Design review of a minibinder for a response regulatory domain-containing protein

The target is a response regulatory domain-containing protein with the sequence: MISIPDLRVILIDDNEVDLLLHEKLIAIQQISRTILAFNNANKALEFLSSNITLPRIPPTIILLDIQMPEMDGFEFLEAFDSYPAKIKSQCHVIMVSSSLDYSDISRTYANPMVVKLLKKPLLAKELTTAVADIFRDFS

The starting binder is: MSKEEKLAKLAEKAVKLIEKVAKENGIDEDDVKNVIDKLESGDLDEDTIYEVFKVLFTKDIDEDDYEVIIELAEVMV

The predicted pose of the binder on its target:
Amino acid sequence: MISIPDLRVILIDDNEVDLLLHEKLIAIQQISRTILAFNNANKALEFLSSNITLPRIPPTIILLDIQMPEMDGFEFLEAFDSYPAKIKSQCHVIMVSSSLDYSDISRTYANPMVVKLLKKPLLAKELTTAVADIFRDFS
Amino acid sequence: MSKEEKLAKLAEKAVKLIEKVAKENGIDEDDVKNVIDKLESGDLDEDTIYEVFKVLFTKDIDEDDYEVIIELAEVMV
């Protein structure tokens, strides 16, 4: 189901199996036609910083893994928090984790860009519901 | 166990999972027949695995069954 025609999804996860599974899930569920996969958080930050040159930044979902080497998901959020509002205002972060403990839940929802925390493995209903909730016309 | 034996067992697991998901969700037998036939022929290639994902990712999958999906993805990476 595609309700936002130019929606892009950015995947940030060091696990190549998870990147492949999430990409296929998003494509099969027709959430987005534009899926960008990064196996390193710093590379994703570099890509996002380059978006300042775009005349219009498309609505974006960032599917962000928590546990990654070098820069984890919370460190990514901290770095991204300093980015220009032009970029950040189009981005909605869904964090993903292999486990959900209270420390991670608390840290996740302290950041206003994070709209949802999901447990791996990602299921079609949970992901499509989270995406639909992001783009409802009222809150 | 040989690579061929491991892939054959994985294909068998995939058939069982597709049959379970189809029954639970009222999916027409004709809609899954082709992917089951490919799996039973023993060719577990990227195109076949993608067809398996097309059946499975349109429905909710039990967490315990997700291990088969992970194993299939491991073949592709």

Every structure and outcome here is a computed prediction, with no binding measurement behind it.

Let's talk about Y66->E. It is predicted to hurt binding badly. Binder Y66, on helix 4, lies against target L21 and P121, and with glutamate there the model cannot place the binder reliably. The likely reason is that a charged carboxylate makes a poor substitute for an aromatic ring on this nonpolar surface.

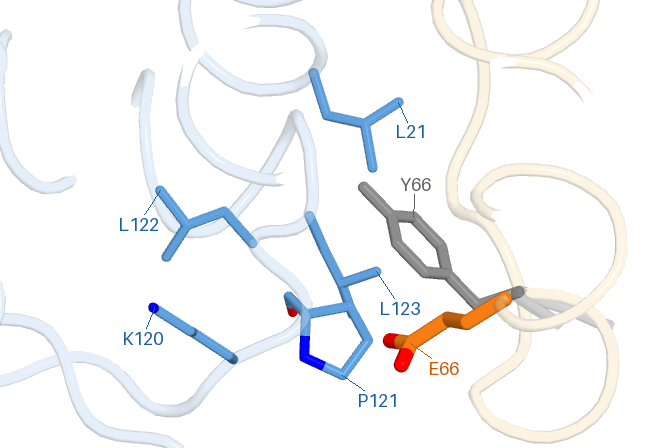
Y66->E overlaid on the earlier pose near target L21 and P121, with the old side chain gray, the new one orange and target residues blue. These views use one predicted model apiece and draw its polar contacts as dashes; a bond that most other predictions lack is treated as absent in the text.

The next variant is Y50->F + F57->S + T58->V; predicted binding is greatly diminished. On binder helix 3, Y50 meets target K24 and I28, while T58 only grazes I28 and Q29. Binder F57 covers target L21, K24, L25 and I28 and makes a backbone hydrogen bond to Q29. No dependable pose remains. Losing that broad phenyl ring is a plausible cause, though the swaps are not separated.

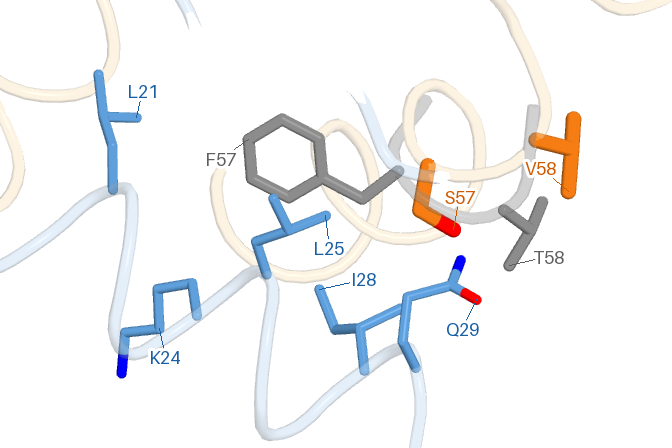
F57->S and T58->V overlaid on the earlier pose near target L21, K24, L25, I28 and Q29.

As a variant of the working design, still the starting sequence, V77->F is predicted to be a much weaker binder. The binder's terminal valine rests against target V17 and L20, whereas the phenylalanine version finds no settled position. Both are hydrophobic, so size or shape is probably the problem.

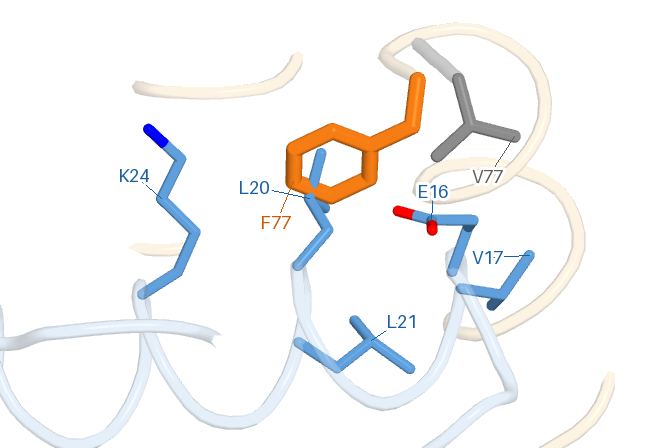
V77->F overlaid on the earlier pose near target E16, V17 and L20.

Consider E63->K + Y66->I + A73->L. It is expected to hurt binding severely. Binder E63 forms a salt bridge with target K119 and touches P121, while Y66 and A73 both meet target L21. The variant reverses a charge, removes a ring and enlarges a small side chain, all on helix 4. Any of these could account for its uncertain placement.

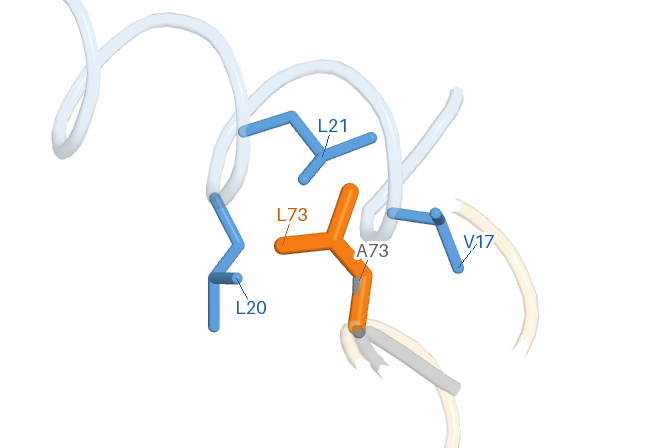
A73->L overlaid on the earlier pose near target V17, L20 and L21.

With F53->S + F57->I + A73->L, predicted binding is diminished. The binder docks in a different pose. Its F53 lies against target L21 and K24, but S53 keeps no stable contact. Binder I57 meets target L20, L21 and K24, with the backbone hydrogen bond moving from Q29 to K24, and L73 reaches V17 as well as L21. Removing both rings may let helix 3 slip from its original seat.

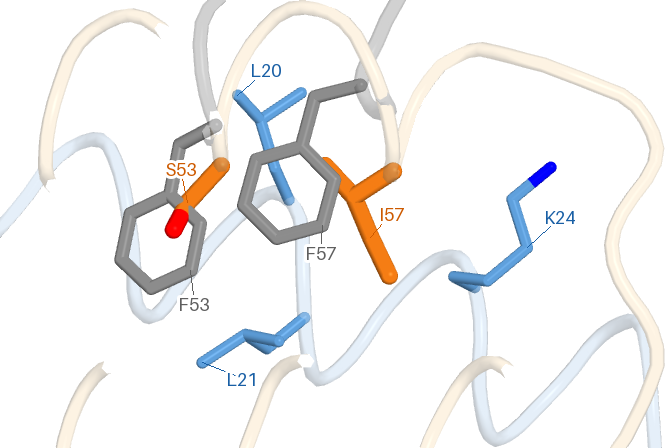
F57->I and F53->S near target L20, L21 and K24, with the old binder overlaid on the new pose.

On its own, F53->E gives a far weaker binder in the prediction, with no trustworthy pose. Glutamate might in principle pair with target K24, but the phenylalanine it replaces also covers target L21. Nonpolar coverage appears to matter more here than a possible charge pair.

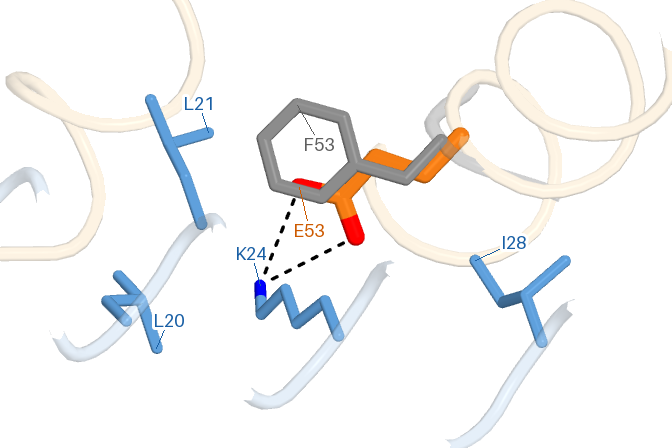
F53->E near target L20, L21, K24 and I28.

Next comes F53->Y + Y66->T + I69->V. It is predicted to hurt binding greatly. All of these binder positions touch target L21. The variant adds a hydroxyl at one and shrinks the others, and its docking becomes unreliable. This suggests that L21 needs a close nonpolar enclosure, without showing which swap matters most.

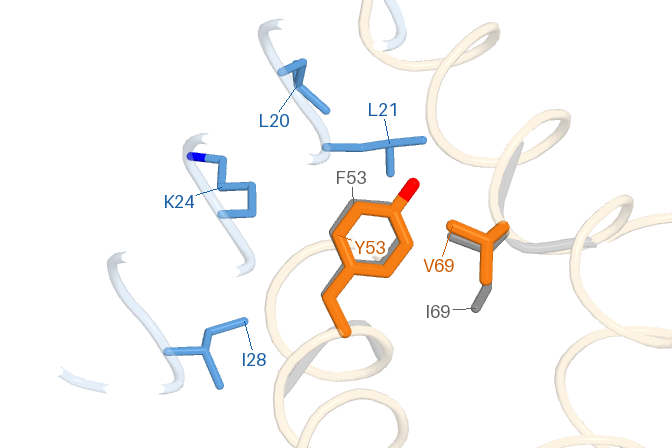
F53->Y and I69->V overlaid on the earlier pose near target L20, L21 and K24.

The swap M76->G leaves computed binding sharply diminished. Binder M76 lies against target L20, and without its side chain no clear pose emerges. Glycine probably leaves L20 uncovered and may also loosen the end of helix 4.

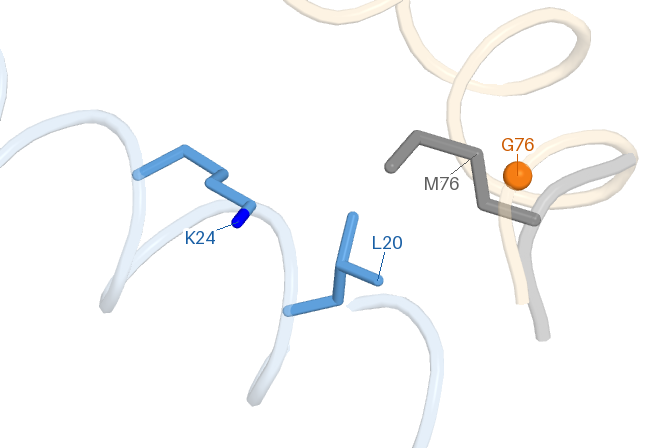
M76->G overlaid on the earlier pose near target L20 and K24.

Relative to the working design, F53->R + D60->E + E74->K is predicted to bind far more weakly. Binder D60, in a loop, touches target K125 and hydrogen-bonds to its backbone, while E74 only brushes target V17. The variant cannot be placed with confidence. Arginine brings a charge to target L21 and K24, a likely mismatch, and the longer glutamate could also disturb the loop's hydrogen bond.

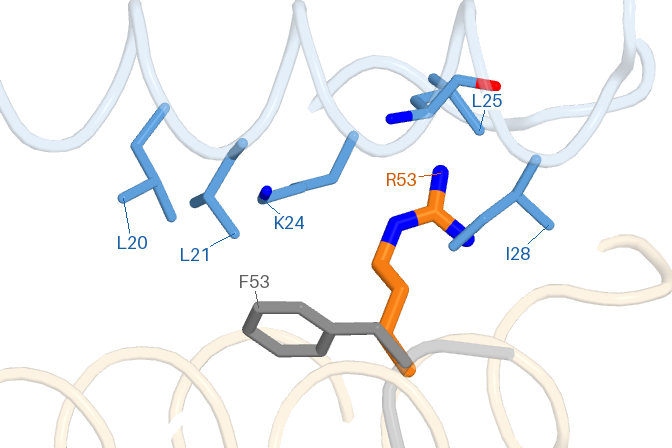
F53->R overlaid on the earlier pose near target L21 and K24.

Now take F53->Y + F57->H + M76->H. It is expected to hurt binding heavily. The original binder residues cover target L20, L21, K24, L25 and I28 between them, and the replacements yield no dependable pose. Each new side chain has a ring but is more polar, so aromatic character alone seems insufficient.

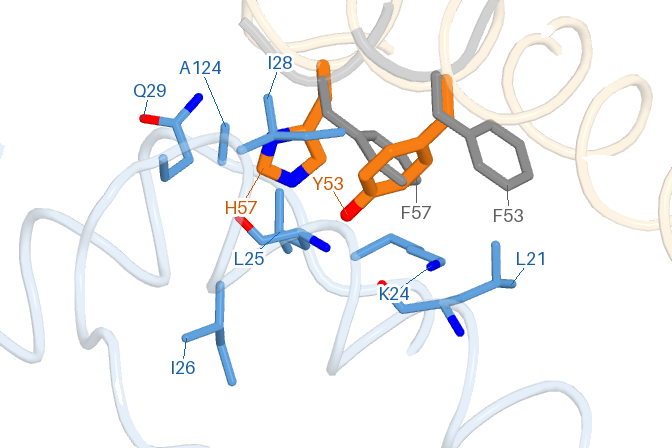
F57->H and F53->Y overlaid on the earlier pose near target L21, K24, L25 and I28.

With I70->K, predicted binding is enhanced, and this becomes the working design. Binder position 70, on helix 4, only skims target V17 and L21 with either side chain, so the contacts do not explain the gain. Lysine may simply suit a partly exposed position better.

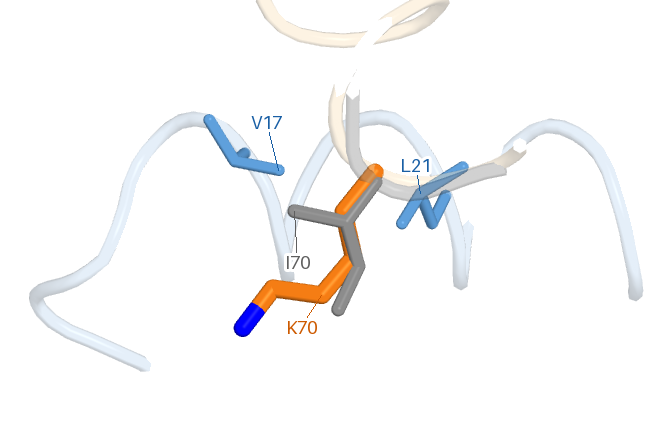
I70->K near target V17 and L21.

As a variant of this working design, M76->E is a much weaker binder in the model. Methionine's contact with target L20 gives way to an unresolved pose. Glutamate is nearly as long as methionine and, unlike glycine, favors helices, which points to a need for nonpolar contact here.

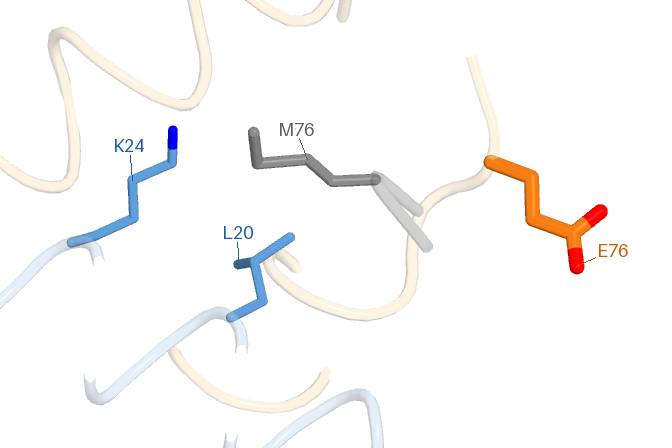
M76->E overlaid on the earlier pose near target L20 and K24.

Let's turn to Y50->F + F57->L + E63->D. It is predicted to help binding, and all these swaps carry forward. Binder F50 keeps the tyrosine's contacts with target K24 and I28. Binder L57 only grazes the patch that F57 covers and loses the backbone hydrogen bond to target Q29. Binder E63, by now touching only target P121, becomes an aspartate that scarcely reaches it. These thinner contacts do not explain the gain, but a ring at 57 is evidently dispensable.

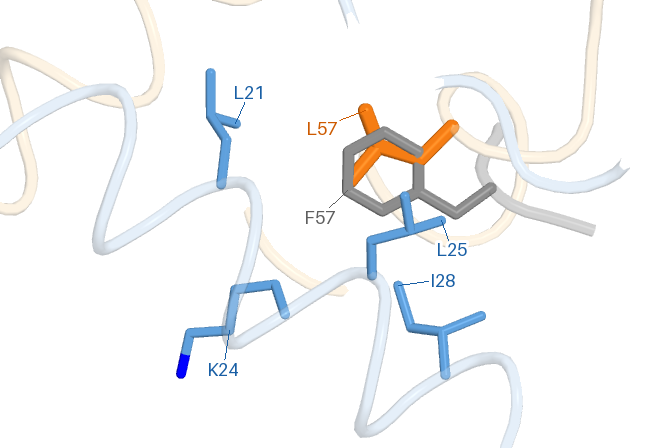
F57->L near target L21, K24, L25 and I28.

For E46->N + F53->Y + L57->F, predicted binding is greatly diminished. Binder position 46 has no lasting target contact before or after. Binder F57 regains its contacts with target L21, K24, L25 and I28 and the backbone hydrogen bond to Q29, while Y53 keeps L21 but loses K24. Restored contacts therefore guarantee nothing. Tyrosine at 53 is a suspect, since every variant carrying it fares poorly, but it is never tested alone.

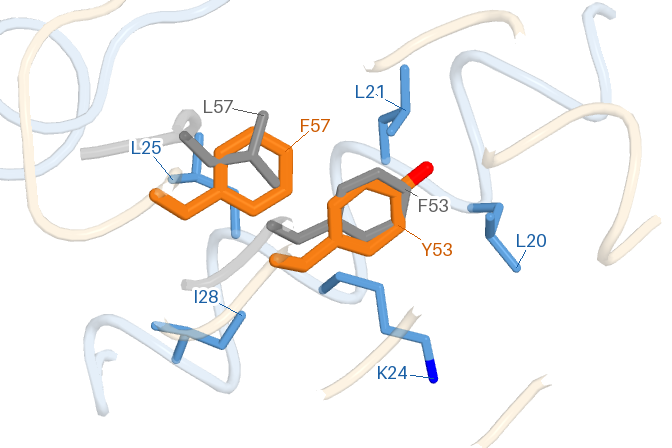
L57->F and F53->Y near target L21, K24, L25 and I28.

Compared with the working design, E46->Q + K54->Y + V77->Y is expected to bind far more weakly. Binder E46 makes no steady contact, K54 lies against target I28, and V77 now meets target E16, V17 and L20. The variant has no reliable pose. A bulky ring at 77 echoes the phenylalanine result, though the other swaps may contribute.

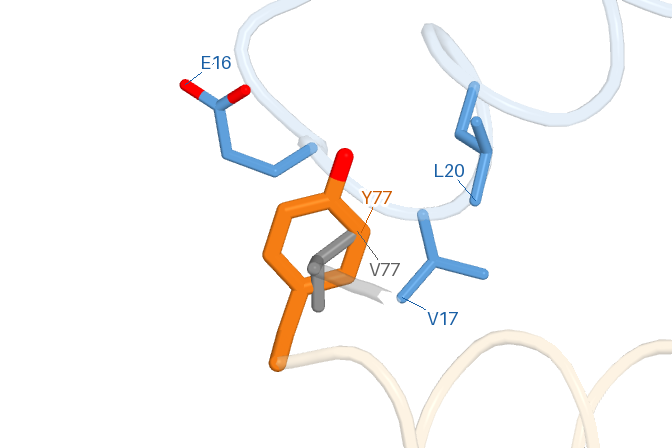
V77->Y near target E16, V17 and L20.

Then there is Y66->W + K70->T + E74->P. It is predicted to hurt binding badly, and its placement is uncertain. Tryptophan may crowd target L21 and P121, where the tyrosine sits. Binder positions 70 and 74 hardly reach the target, but threonine removes the helpful lysine and proline probably distorts helix 4.

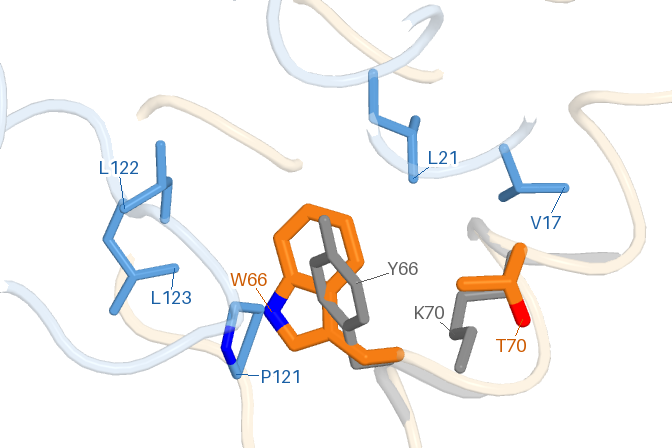
Y66->W and K70->T overlaid on the earlier pose near target V17, L21 and P121.

With T58->S + K59->F + M76->V, predicted binding is enhanced, and the swaps are kept. Binder T58 only brushes target I28, Q29 and A124, whereas S58 makes a backbone hydrogen bond to Q29. Binder position 59 shifts its faint contact from target L123 to A124, and V76 keeps methionine's contact with L20. Elsewhere, binder L57 settles against target K24 and gains a backbone hydrogen bond to Q29, while F50 trades target I28 for L20. A slight reseating of helix 3 may explain the gain, though no single swap can be credited.

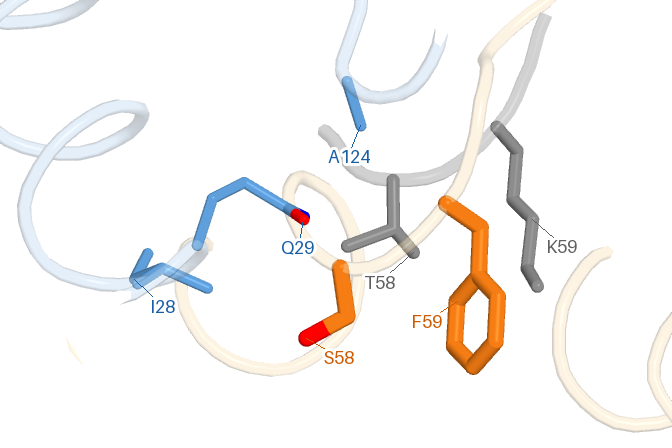
T58->S and K59->F near target I28, Q29 and A124.

This is the best design overall, predicted to bind far better than the start and with a confidently modelled interface. It carries Y50->F + F57->L + T58->S + K59->F + E63->D + I70->K + M76->V, and its sequence is: MSKEEKLAKLAEKAVKLIEKVAKENGIDEDDVKNVIDKLESGDLDEDTIFEVFKVLLSFDIDDDDYEVIKELAEVVV

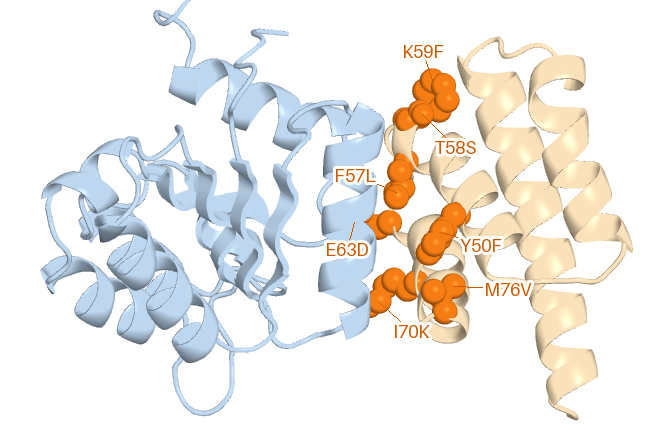
The final complex, with the target pale blue, the binder pale orange and side chains that differ from the start as orange spheres.

The predictions favor close nonpolar coverage of the target's helical face. Target L21 is the center, enclosed by binder F53, Y66, I69 and A73, with Y66 also reaching target P121 and L123. Binder F50, K54 and L57 together cover target K24, L25 and I28. At target V17 and L20, the models favor an aliphatic side chain at binder 76 and a compact one at 77, with valine serving at both. Hydrogen bonds secure the edge, from the binder's backbone at 57 and 58 to target Q29, and from binder D60 to the backbone of target A124 and K125. Lysine is preferred to isoleucine at the peripheral binder position 70.

The clearest predicted liabilities in the binder are glutamate at 53, 66 or 76, glycine at 76 and phenylalanine at 77. Tyrosine at 53 or 77, polar side chains at 57 and proline in helix 4 also look unfavorable, although they appear only alongside other swaps.